The target is a response regulatory domain-containing protein from the FCB group.

Target sequence: MAKLLVVDDNQSICQLIHGFFSDLKGHTVYTTNVPTEAPDLVREHNPDLALLDIVMPDIHGIDLLKQLREIKRELKAITITAVDDEDIAREAMERRAVEYVTKPLHLNYLDTQVTFQLMS

Starting nanobody, numbered sequentially along the chain: QVQLQESGGGLVQPGGSLRLSCSASGSSSTFYDMGWYRQALGKQRELVANIDVLGKINYIDSVKGRFTISRDNAKNMVYLQMNSLKPEDTAVYFCNAKDTDIYSGKVVDEYWGQGTQVTVSS

A model of the two together, with the target as the first chain:
């Protein structure tokens, strides 16, 4: 059982990921669709893993991850994208050395990736 | 390899009840969506009910209040309790399971059972 933070500007994605990892996998899940709230959630809840959307209207998830790691240096992260453009996702990872998930992104695949990150 | 197997079909009098079960073998994964479709003779296959991994349920109007869908995620099972059966419910009932890309909504994998006959005799 771990603490997860989900940052995605799509509320429906936040609700789905929250329900899946909280109700079925037994994690504690914090979500926000307002990326500027994420630093306070990290300070307040000390999450073990962040799930961050790479492309959001006001901030890239890679830049947000940098901000969150100023608060918790060891914060683990997986980048999630709503766009079917793995070249953009790969470029962001190469520049920032973060983990990412490949498409298609269904819940069992995401669960596998969350599990691997929590075990490392 | 995933295989879906229906059971519980049969012949019943109007007003009677049947419980359909569907088991998925060859996979330990939780499917995003599981459900029941039916096809009456000479008709197109139609959705009856579906239930997603979080328990969100949808029914067609003609079965609301009479049919109840449920699922057991740990066993990869889906059930359809059919009460107050009518002759128009007569059809082959098919189990369906889907995985969906959560961002695009596109079906990644889809599986069908062989079907089980439900006959409501007049």
């Amino acid at each position: 059982m771990a603490k997860l933070l989900v940052v995605d500007d799509n509320q429906s994605i936040c609700q789905l990921i929250h329900g899946f990892f909280s109700d079925l996998k037994g994690h504690t899940v914090y979500t926000t669709n307002v990326p500027t709230e994420a630093p306070d959630l990290v300070r307040e809840h000390n999450p073990d893993l962040a799930l961050l959307d790479i492309v959001m209207p006001d901030i890239h998830g890679i830049d947000l991850l940098k901000q969150l790691r100023e608060i918790k240096r060891e914060l683990k992260a997986i980048t999630i994208t709503a766009v079917d453009d793995e070249d953009i996702a790969r470029e962001a990872m190469e520049r920032r050395a973060v983990e990412y998930v490949t498409k298609p992104l269904h819940l069992n695949y995401l669960d596998t990736q969350v599990t691997f990150q929590l075990m490392s | 390899q995933v295989q879906l197997q229906e059971s519980g079909g049969g012949l019943v009098q109007p007003g009677g009840s049947l419980r359909l079960s569907c088991s998925a073998s060859g996979s330990s994964s939780t499917f995003y969506d599981m459900g029941w479709y039916r096809q009456a003779l000479g008709k197109q296959r139609e959705l009856v009910a579906n239930i997603d991994v979080l328990g969100k349920i949808n029914y067609i109007d003609s079965v609301k209040g009479r049919f109840t869908i449920s699922r057991d995620n740990a066993k990869n099972m889906v059930y359809l309790q059919m009460n107050s059966l009518k002759p128009e419910d007569t059809a082959v009932y098919f189990c369906n399971a889907k995985d969906t890309d959560i961002y695009s909504g596109k079906v990644v994998d889809e599986y069908w059972g062989q079907g089980t006959q439900v006959t409501v005799s007049s």

All structures and effects reported here are computed predictions rather than measurements.

Round 1 swaps the binder's threonine 30 to isoleucine and threonine 100 to leucine. Thr30, in CDR1, makes a backbone hydrogen bond to target Asn108, while Thr100, in CDR3, grazes target Leu105 and His106. Our model estimates that the pair boosts binding, and the variant becomes the parent sequence. Ile30 keeps the bond and adds a nonpolar contact with target Leu24, a plausible source of the gain, whereas Leu100 stays peripheral.

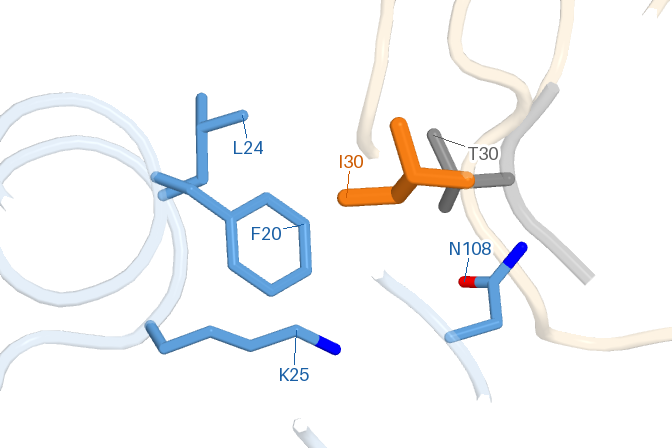
Threonine 30 to isoleucine, with the old side chain gray, the new one orange, and target Phe20, Leu24, Lys25 and Asn108 blue. Dashes in these pictures mark polar contacts in a single prediction; the text counts only contacts that most of the models share.

Round 2 swaps leucine 54 to tyrosine and isoleucine 102 to leucine. Leu54, in CDR2, rests on target Leu16 and Gly19, and Ile102, in CDR3, sits among target Ile13, Leu16, Ile17, Leu105 and Leu107. The predicted direction of binding is downward, so the parent sequence stands. Tyr54 gains target Phe20 and a hydrogen bond to the Leu16 backbone. Leu102 keeps a backbone bond to target Leu105 but loses Ile13, Leu16 and Ile17, suggesting that isoleucine's branching fits this helix better.

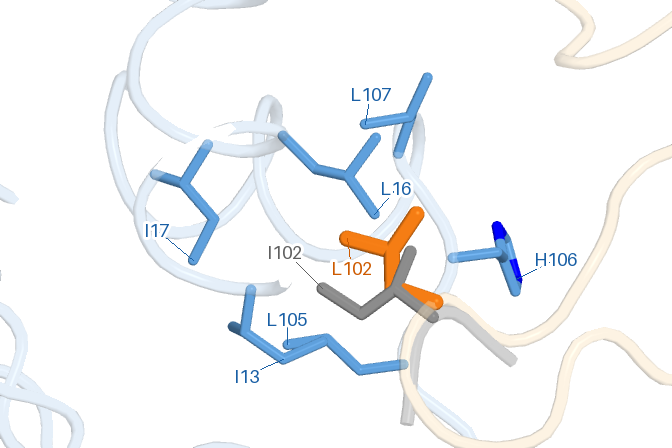
Isoleucine 102 to leucine, beside target Ile13, Leu16, Ile17 and Leu105.

Round 3 swaps leucine 54 to isoleucine, beside target Leu16 and Gly19, and tyrosine 103 to serine. The binder's Tyr103, in CDR3, hydrogen-bonds to target Asp8 and lies against Ile13, Ile80 and Lys103. When these swaps enter the parent sequence, modelled binding weakens, and neither is kept. Ile54 adds target Phe20, but Ser103 only skims Ile80 and Leu105, probably being too short to fill the site or reach Asp8.

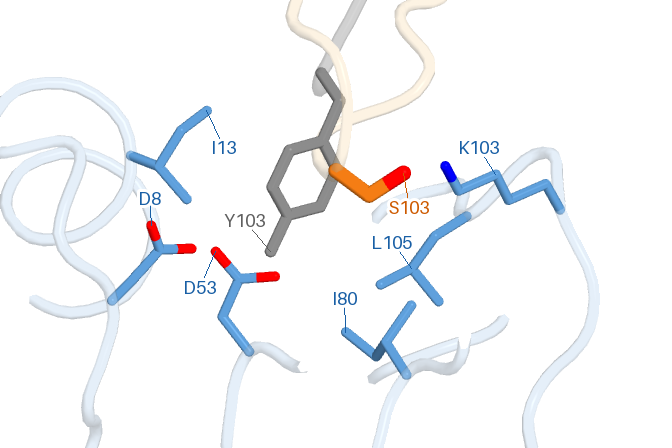
Tyrosine 103 to serine, beside target Asp8, Ile13, Ile80 and Lys103.

Round 4 swaps phenylalanine 31 to valine and tyrosine 103 to phenylalanine. Phe31, in CDR1, brushes target Asn108, and Tyr103 bonds to target Asp8. The variant is predicted to underperform the parent sequence by a wide margin and is dropped. Val31 meets target Phe20 and Asn108, while Phe103 gains target Thr81, Ala82 and Leu105 but leaves Asp8 and Ile13. The missing hydroxyl may be costly, although the two swaps cannot be separated.

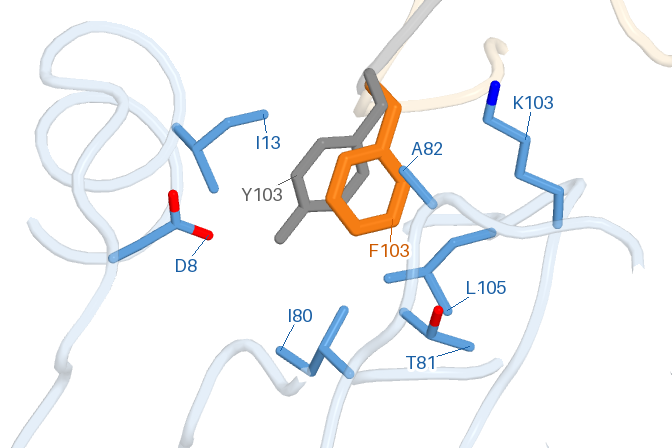
Tyrosine 103 to phenylalanine, beside target Asp8, Ile80, Thr81 and Ala82.

Round 5 swaps tyrosine 32 to leucine and tyrosine 103 to methionine. Tyr32, in CDR1, touches target Leu16, and Tyr103 occupies the site by target Asp8. Computationally, this binder compares very unfavorably with the parent sequence, which is retained. It cannot be placed reliably on the target, so any role for the lost aromatic rings is conjecture.

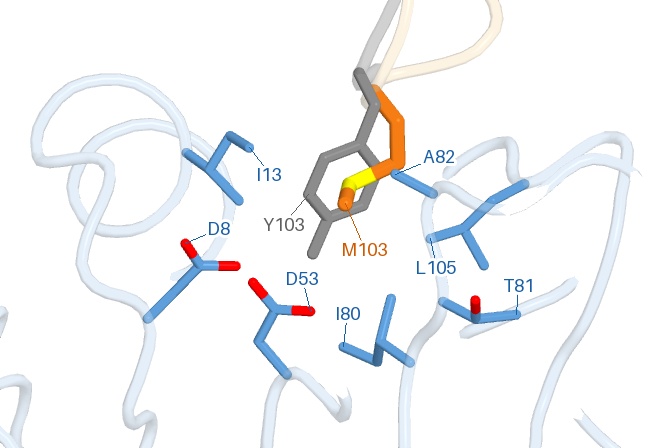
Tyrosine 103 to methionine, with target Asp8, Ile13, Asp53 and Ile80.

Round 6 swaps aspartate 99 to tyrosine and tyrosine 103 to threonine. Asp99, in CDR3, contacts target His106 and hydrogen-bonds to Asn108, while Tyr103 bonds to target Asp8. If both swaps are applied, binding is expected to go down, so they are set aside. Tyr99 keeps target His106 and Thr103 touches target Ile80 and Leu105, but both hydrogen bonds disappear, which may outweigh small gains elsewhere.

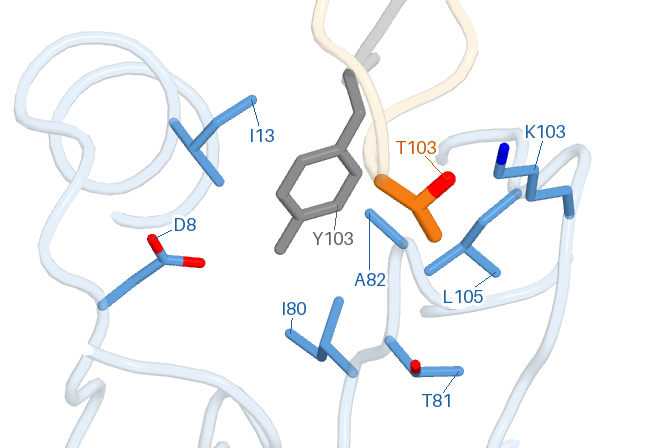
Tyrosine 103 to threonine, beside target Asp8, Ile13, Ile80 and Leu105.

Round 7 swaps phenylalanine 31 to tyrosine and asparagine 58 to aspartate. Phe31 scarcely reaches target Asn108, and Asn58, in CDR2, has no lasting contact. Our model estimates stronger binding, and both swaps join the parent sequence. Tyr31 settles against target Phe20, Leu107, Asn108 and Asp111 and hydrogen-bonds to Asp111, while Asp58 remains unengaged. A ring on nonpolar surface with its hydroxyl at a carboxylate likely explains the gain, despite losses that include binder Ile30's backbone bond.

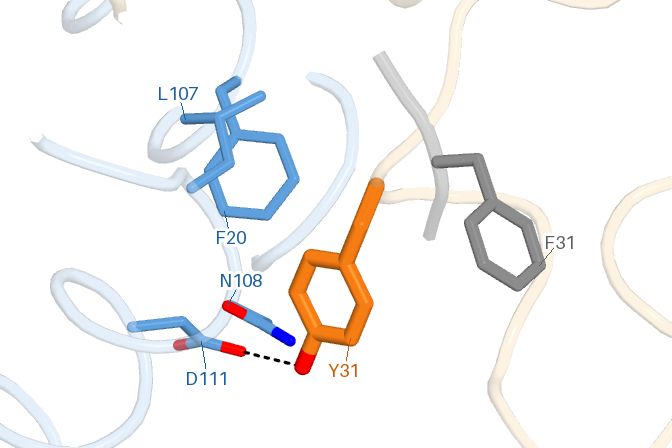
Phenylalanine 31 to tyrosine, beside target Phe20, Leu107, Asn108 and Asp111.

Round 8 swaps isoleucine 30 to leucine and valine 53 to phenylalanine. Ile30 now leans on target Phe20, and Val53, in CDR2, on target Leu107. Predicted binding moves sharply downward, and the parent sequence is unchanged. No dependable bound structure emerges to explain this, though phenylalanine may be too bulky for valine's place.

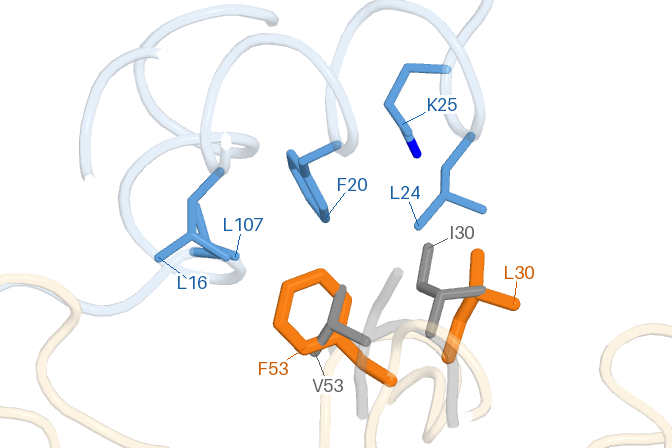
Valine 53 to phenylalanine and isoleucine 30 to leucine, with target Leu16, Phe20, Leu24 and Leu107.

Round 9 swaps serine 29 to isoleucine and aspartate 101 to glutamate. Ser29, in CDR1, has no persistent partner, while Asp101, in CDR3, touches target Pro104 and hydrogen-bonds to the Leu105 backbone. When the pair is introduced into the parent sequence, predicted binding improves, and both are kept. Glu101 preserves these interactions and also lies against target Leu105, perhaps through its extra methylene. Ile29 finds no regular contact, so its contribution is unclear.

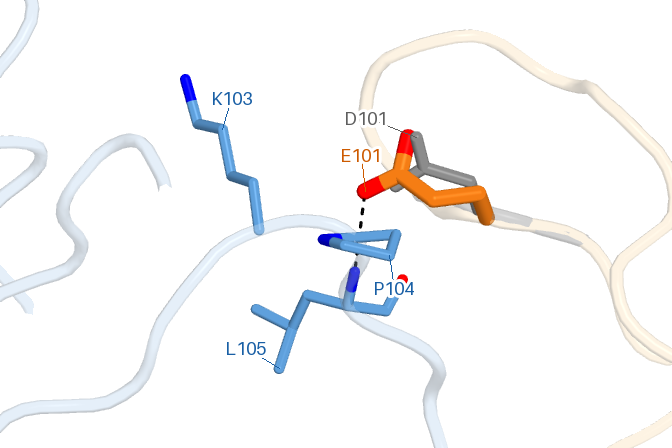
Aspartate 101 to glutamate, beside target Lys103, Pro104 and Leu105.

Round 10 swaps leucine 100 to phenylalanine and valine 108 to threonine, both in CDR3. Leu100 grazes target Leu105 and His106, and binder Val108 holds no stable contact. The variant is predicted to outperform the parent sequence and replaces it. Phe100 reaches target Leu107, and Thr108 hydrogen-bonds to target His106 as binder Asp99 gives up its own bond there. The larger ring, the new hydroxyl or both could be responsible.

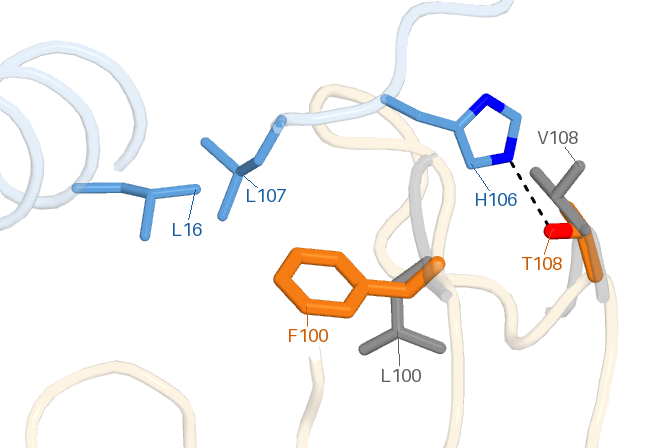
Leucine 100 to phenylalanine and valine 108 to threonine, beside target Leu16, His106 and Leu107.

Round 11 swaps tyrosine 31 to asparagine and glutamate 101 to leucine. Tyr31 bridges target Phe20 and Asp111, and Glu101 bonds to the target's Leu105 backbone. Computationally, the variant binds far less favorably than the parent sequence and is discarded. Its placement is uncertain, but asparagine lacks the ring and leucine's side chain cannot hydrogen-bond, so both sites may suffer.

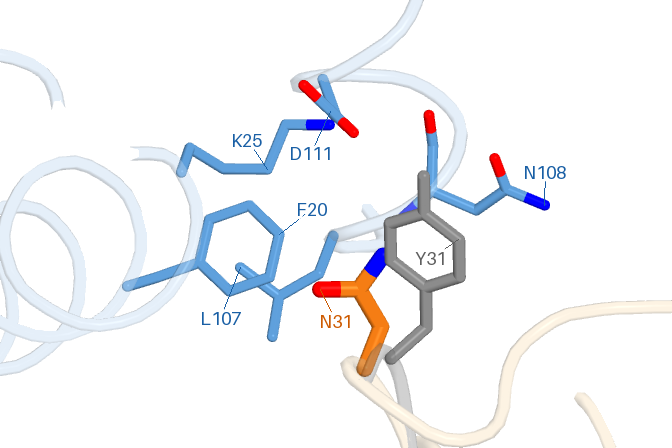
Tyrosine 31 to asparagine, overlaid on the earlier design's pose, with target Phe20, Leu107, Asn108 and Asp111.

Round 12 swaps leucine 54 to phenylalanine and tyrosine 103 to leucine. Leu54 covers target Leu16 and Gly19, while Tyr103 bonds to target Asp8 amid Ile13, Asp53, Ile80 and Lys103. If these swaps are made, binding is expected to fall, so neither is adopted. Phe54 adds target Phe20, and Leu103 retains the nonpolar neighbors but loses target Asp8 and Asp53. Hydrophobic contact alone seems a poor substitute for tyrosine.

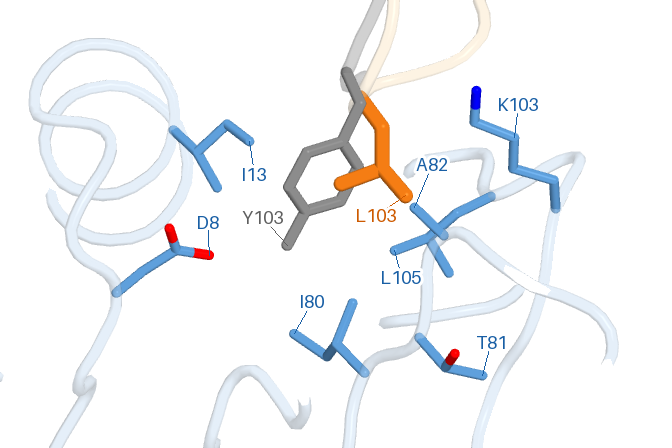
Tyrosine 103 to leucine, beside target Asp8, Ile13, Ile80 and Leu105.

Round 13 swaps serine 27 to phenylalanine and tyrosine 31 to lysine. Ser27, in CDR1, brushes target Asn108, and Tyr31 engages target Phe20, Leu107, Asn108 and Asp111. Our model estimates greatly diminished binding, leaving the parent sequence in place. The modelled complex is too uncertain to show contacts. Lysine could in principle pair with target Asp111, but may not replace the ring's broad surface.

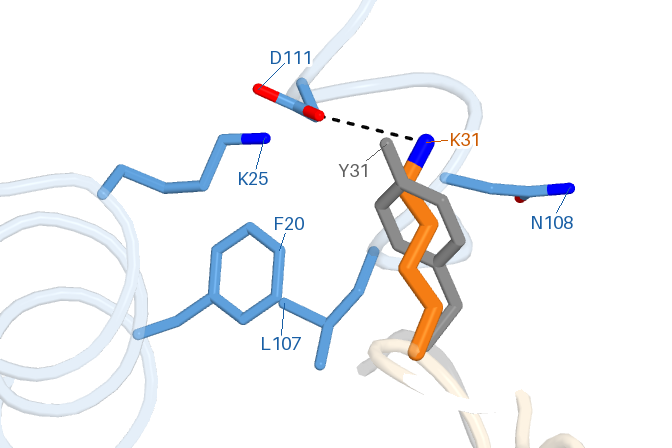
Tyrosine 31 to lysine, with target Phe20, Lys25, Leu107 and Asp111.

Round 14 swaps phenylalanine 100 to methionine and tyrosine 103 to glutamate. Phe100 rests on target Leu107, and Tyr103 bonds to target Asp8. The computed direction of binding is downward, and the swaps are not kept. Met100 loses target Leu107. Glu103 forms a salt bridge with target Lys103 but leaves Asp8, Asp53 and Ile80, possibly because the two aspartates repel its charge.

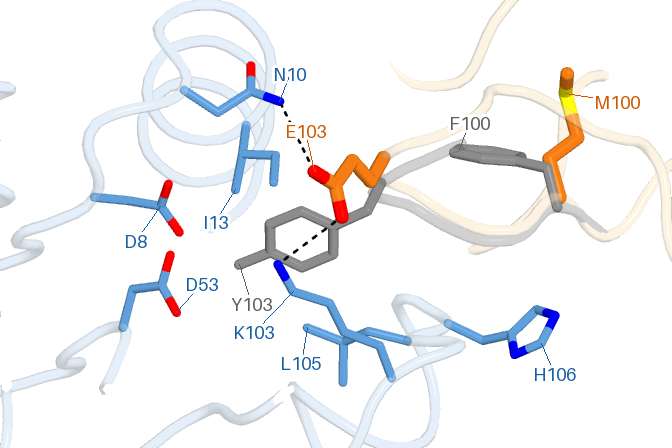
Tyrosine 103 to glutamate and phenylalanine 100 to methionine, beside target Asp8, Asp53, Lys103 and His106.

Round 15 swaps isoleucine 30 to valine and tyrosine 31 to leucine. Both old residues touch target Phe20, and Tyr31 also bonds to target Asp111. When the pair enters the parent sequence, predicted binding weakens greatly, and it is dropped. Val30 only skims target Phe20 and Leu24, Leu31 loses target Asp111, and binder Phe100 slips off target Leu107. The smaller side chains and missing hydroxyl probably loosen this whole patch.

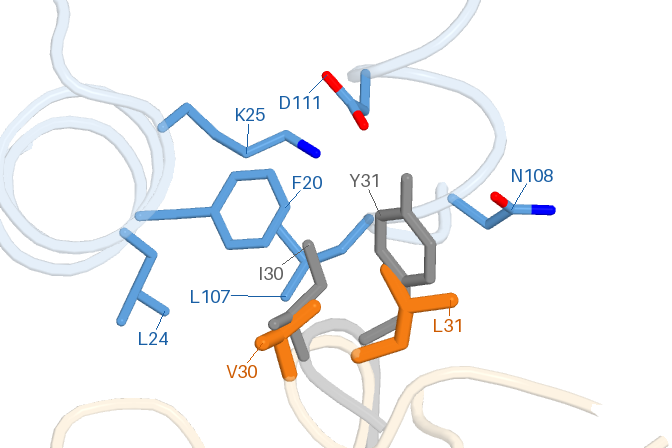
Tyrosine 31 to leucine and isoleucine 30 to valine, beside target Phe20, Leu24, Leu107 and Asp111.

The best design is the parent sequence from round 10, carrying Ile29, Ile30, Tyr31, Asp58, Phe100, Glu101 and Thr108. It is predicted to bind far better than the starting nanobody, with a confidently modelled interface.

Final sequence: QVQLQESGGGLVQPGGSLRLSCSASGSSIIYYDMGWYRQALGKQRELVANIDVLGKIDYIDSVKGRFTISRDNAKNMVYLQMNSLKPEDTAVYFCNAKDFEIYSGKVTDEYWGQGTQVTVSS

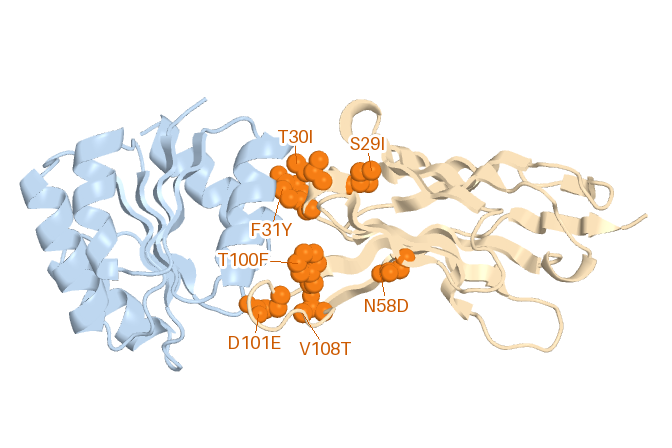
The final complex, with the target pale blue, the binder pale orange, and side chains that differ from the start as orange spheres.

The predictions favor a binder with two tyrosines, each combining nonpolar contact with a hydrogen bond to an aspartate. Tyr31 lies on target Phe20 and Leu107 and bonds to Asp111, while Tyr103 lies on target Ile13 and Ile80 and bonds to Asp8. Hydrophobic binder residues Ile30, Val53, Leu54, Phe100 and Ile102 cover the target's helical surface around Leu16, Phe20 and Leu107. The target's loop is held by hydrogen bonds, from binder Glu101 and the Ile102 backbone to its Leu105 backbone, and from binder Thr108 to its His106.

Because swaps come in pairs, each positional preference is an inference. With that caution, the predictions argue against replacing either tyrosine with a smaller, purely nonpolar or charged residue, enlarging binder Val53, or trimming or reshaping the isoleucines at binder positions 30 and 102.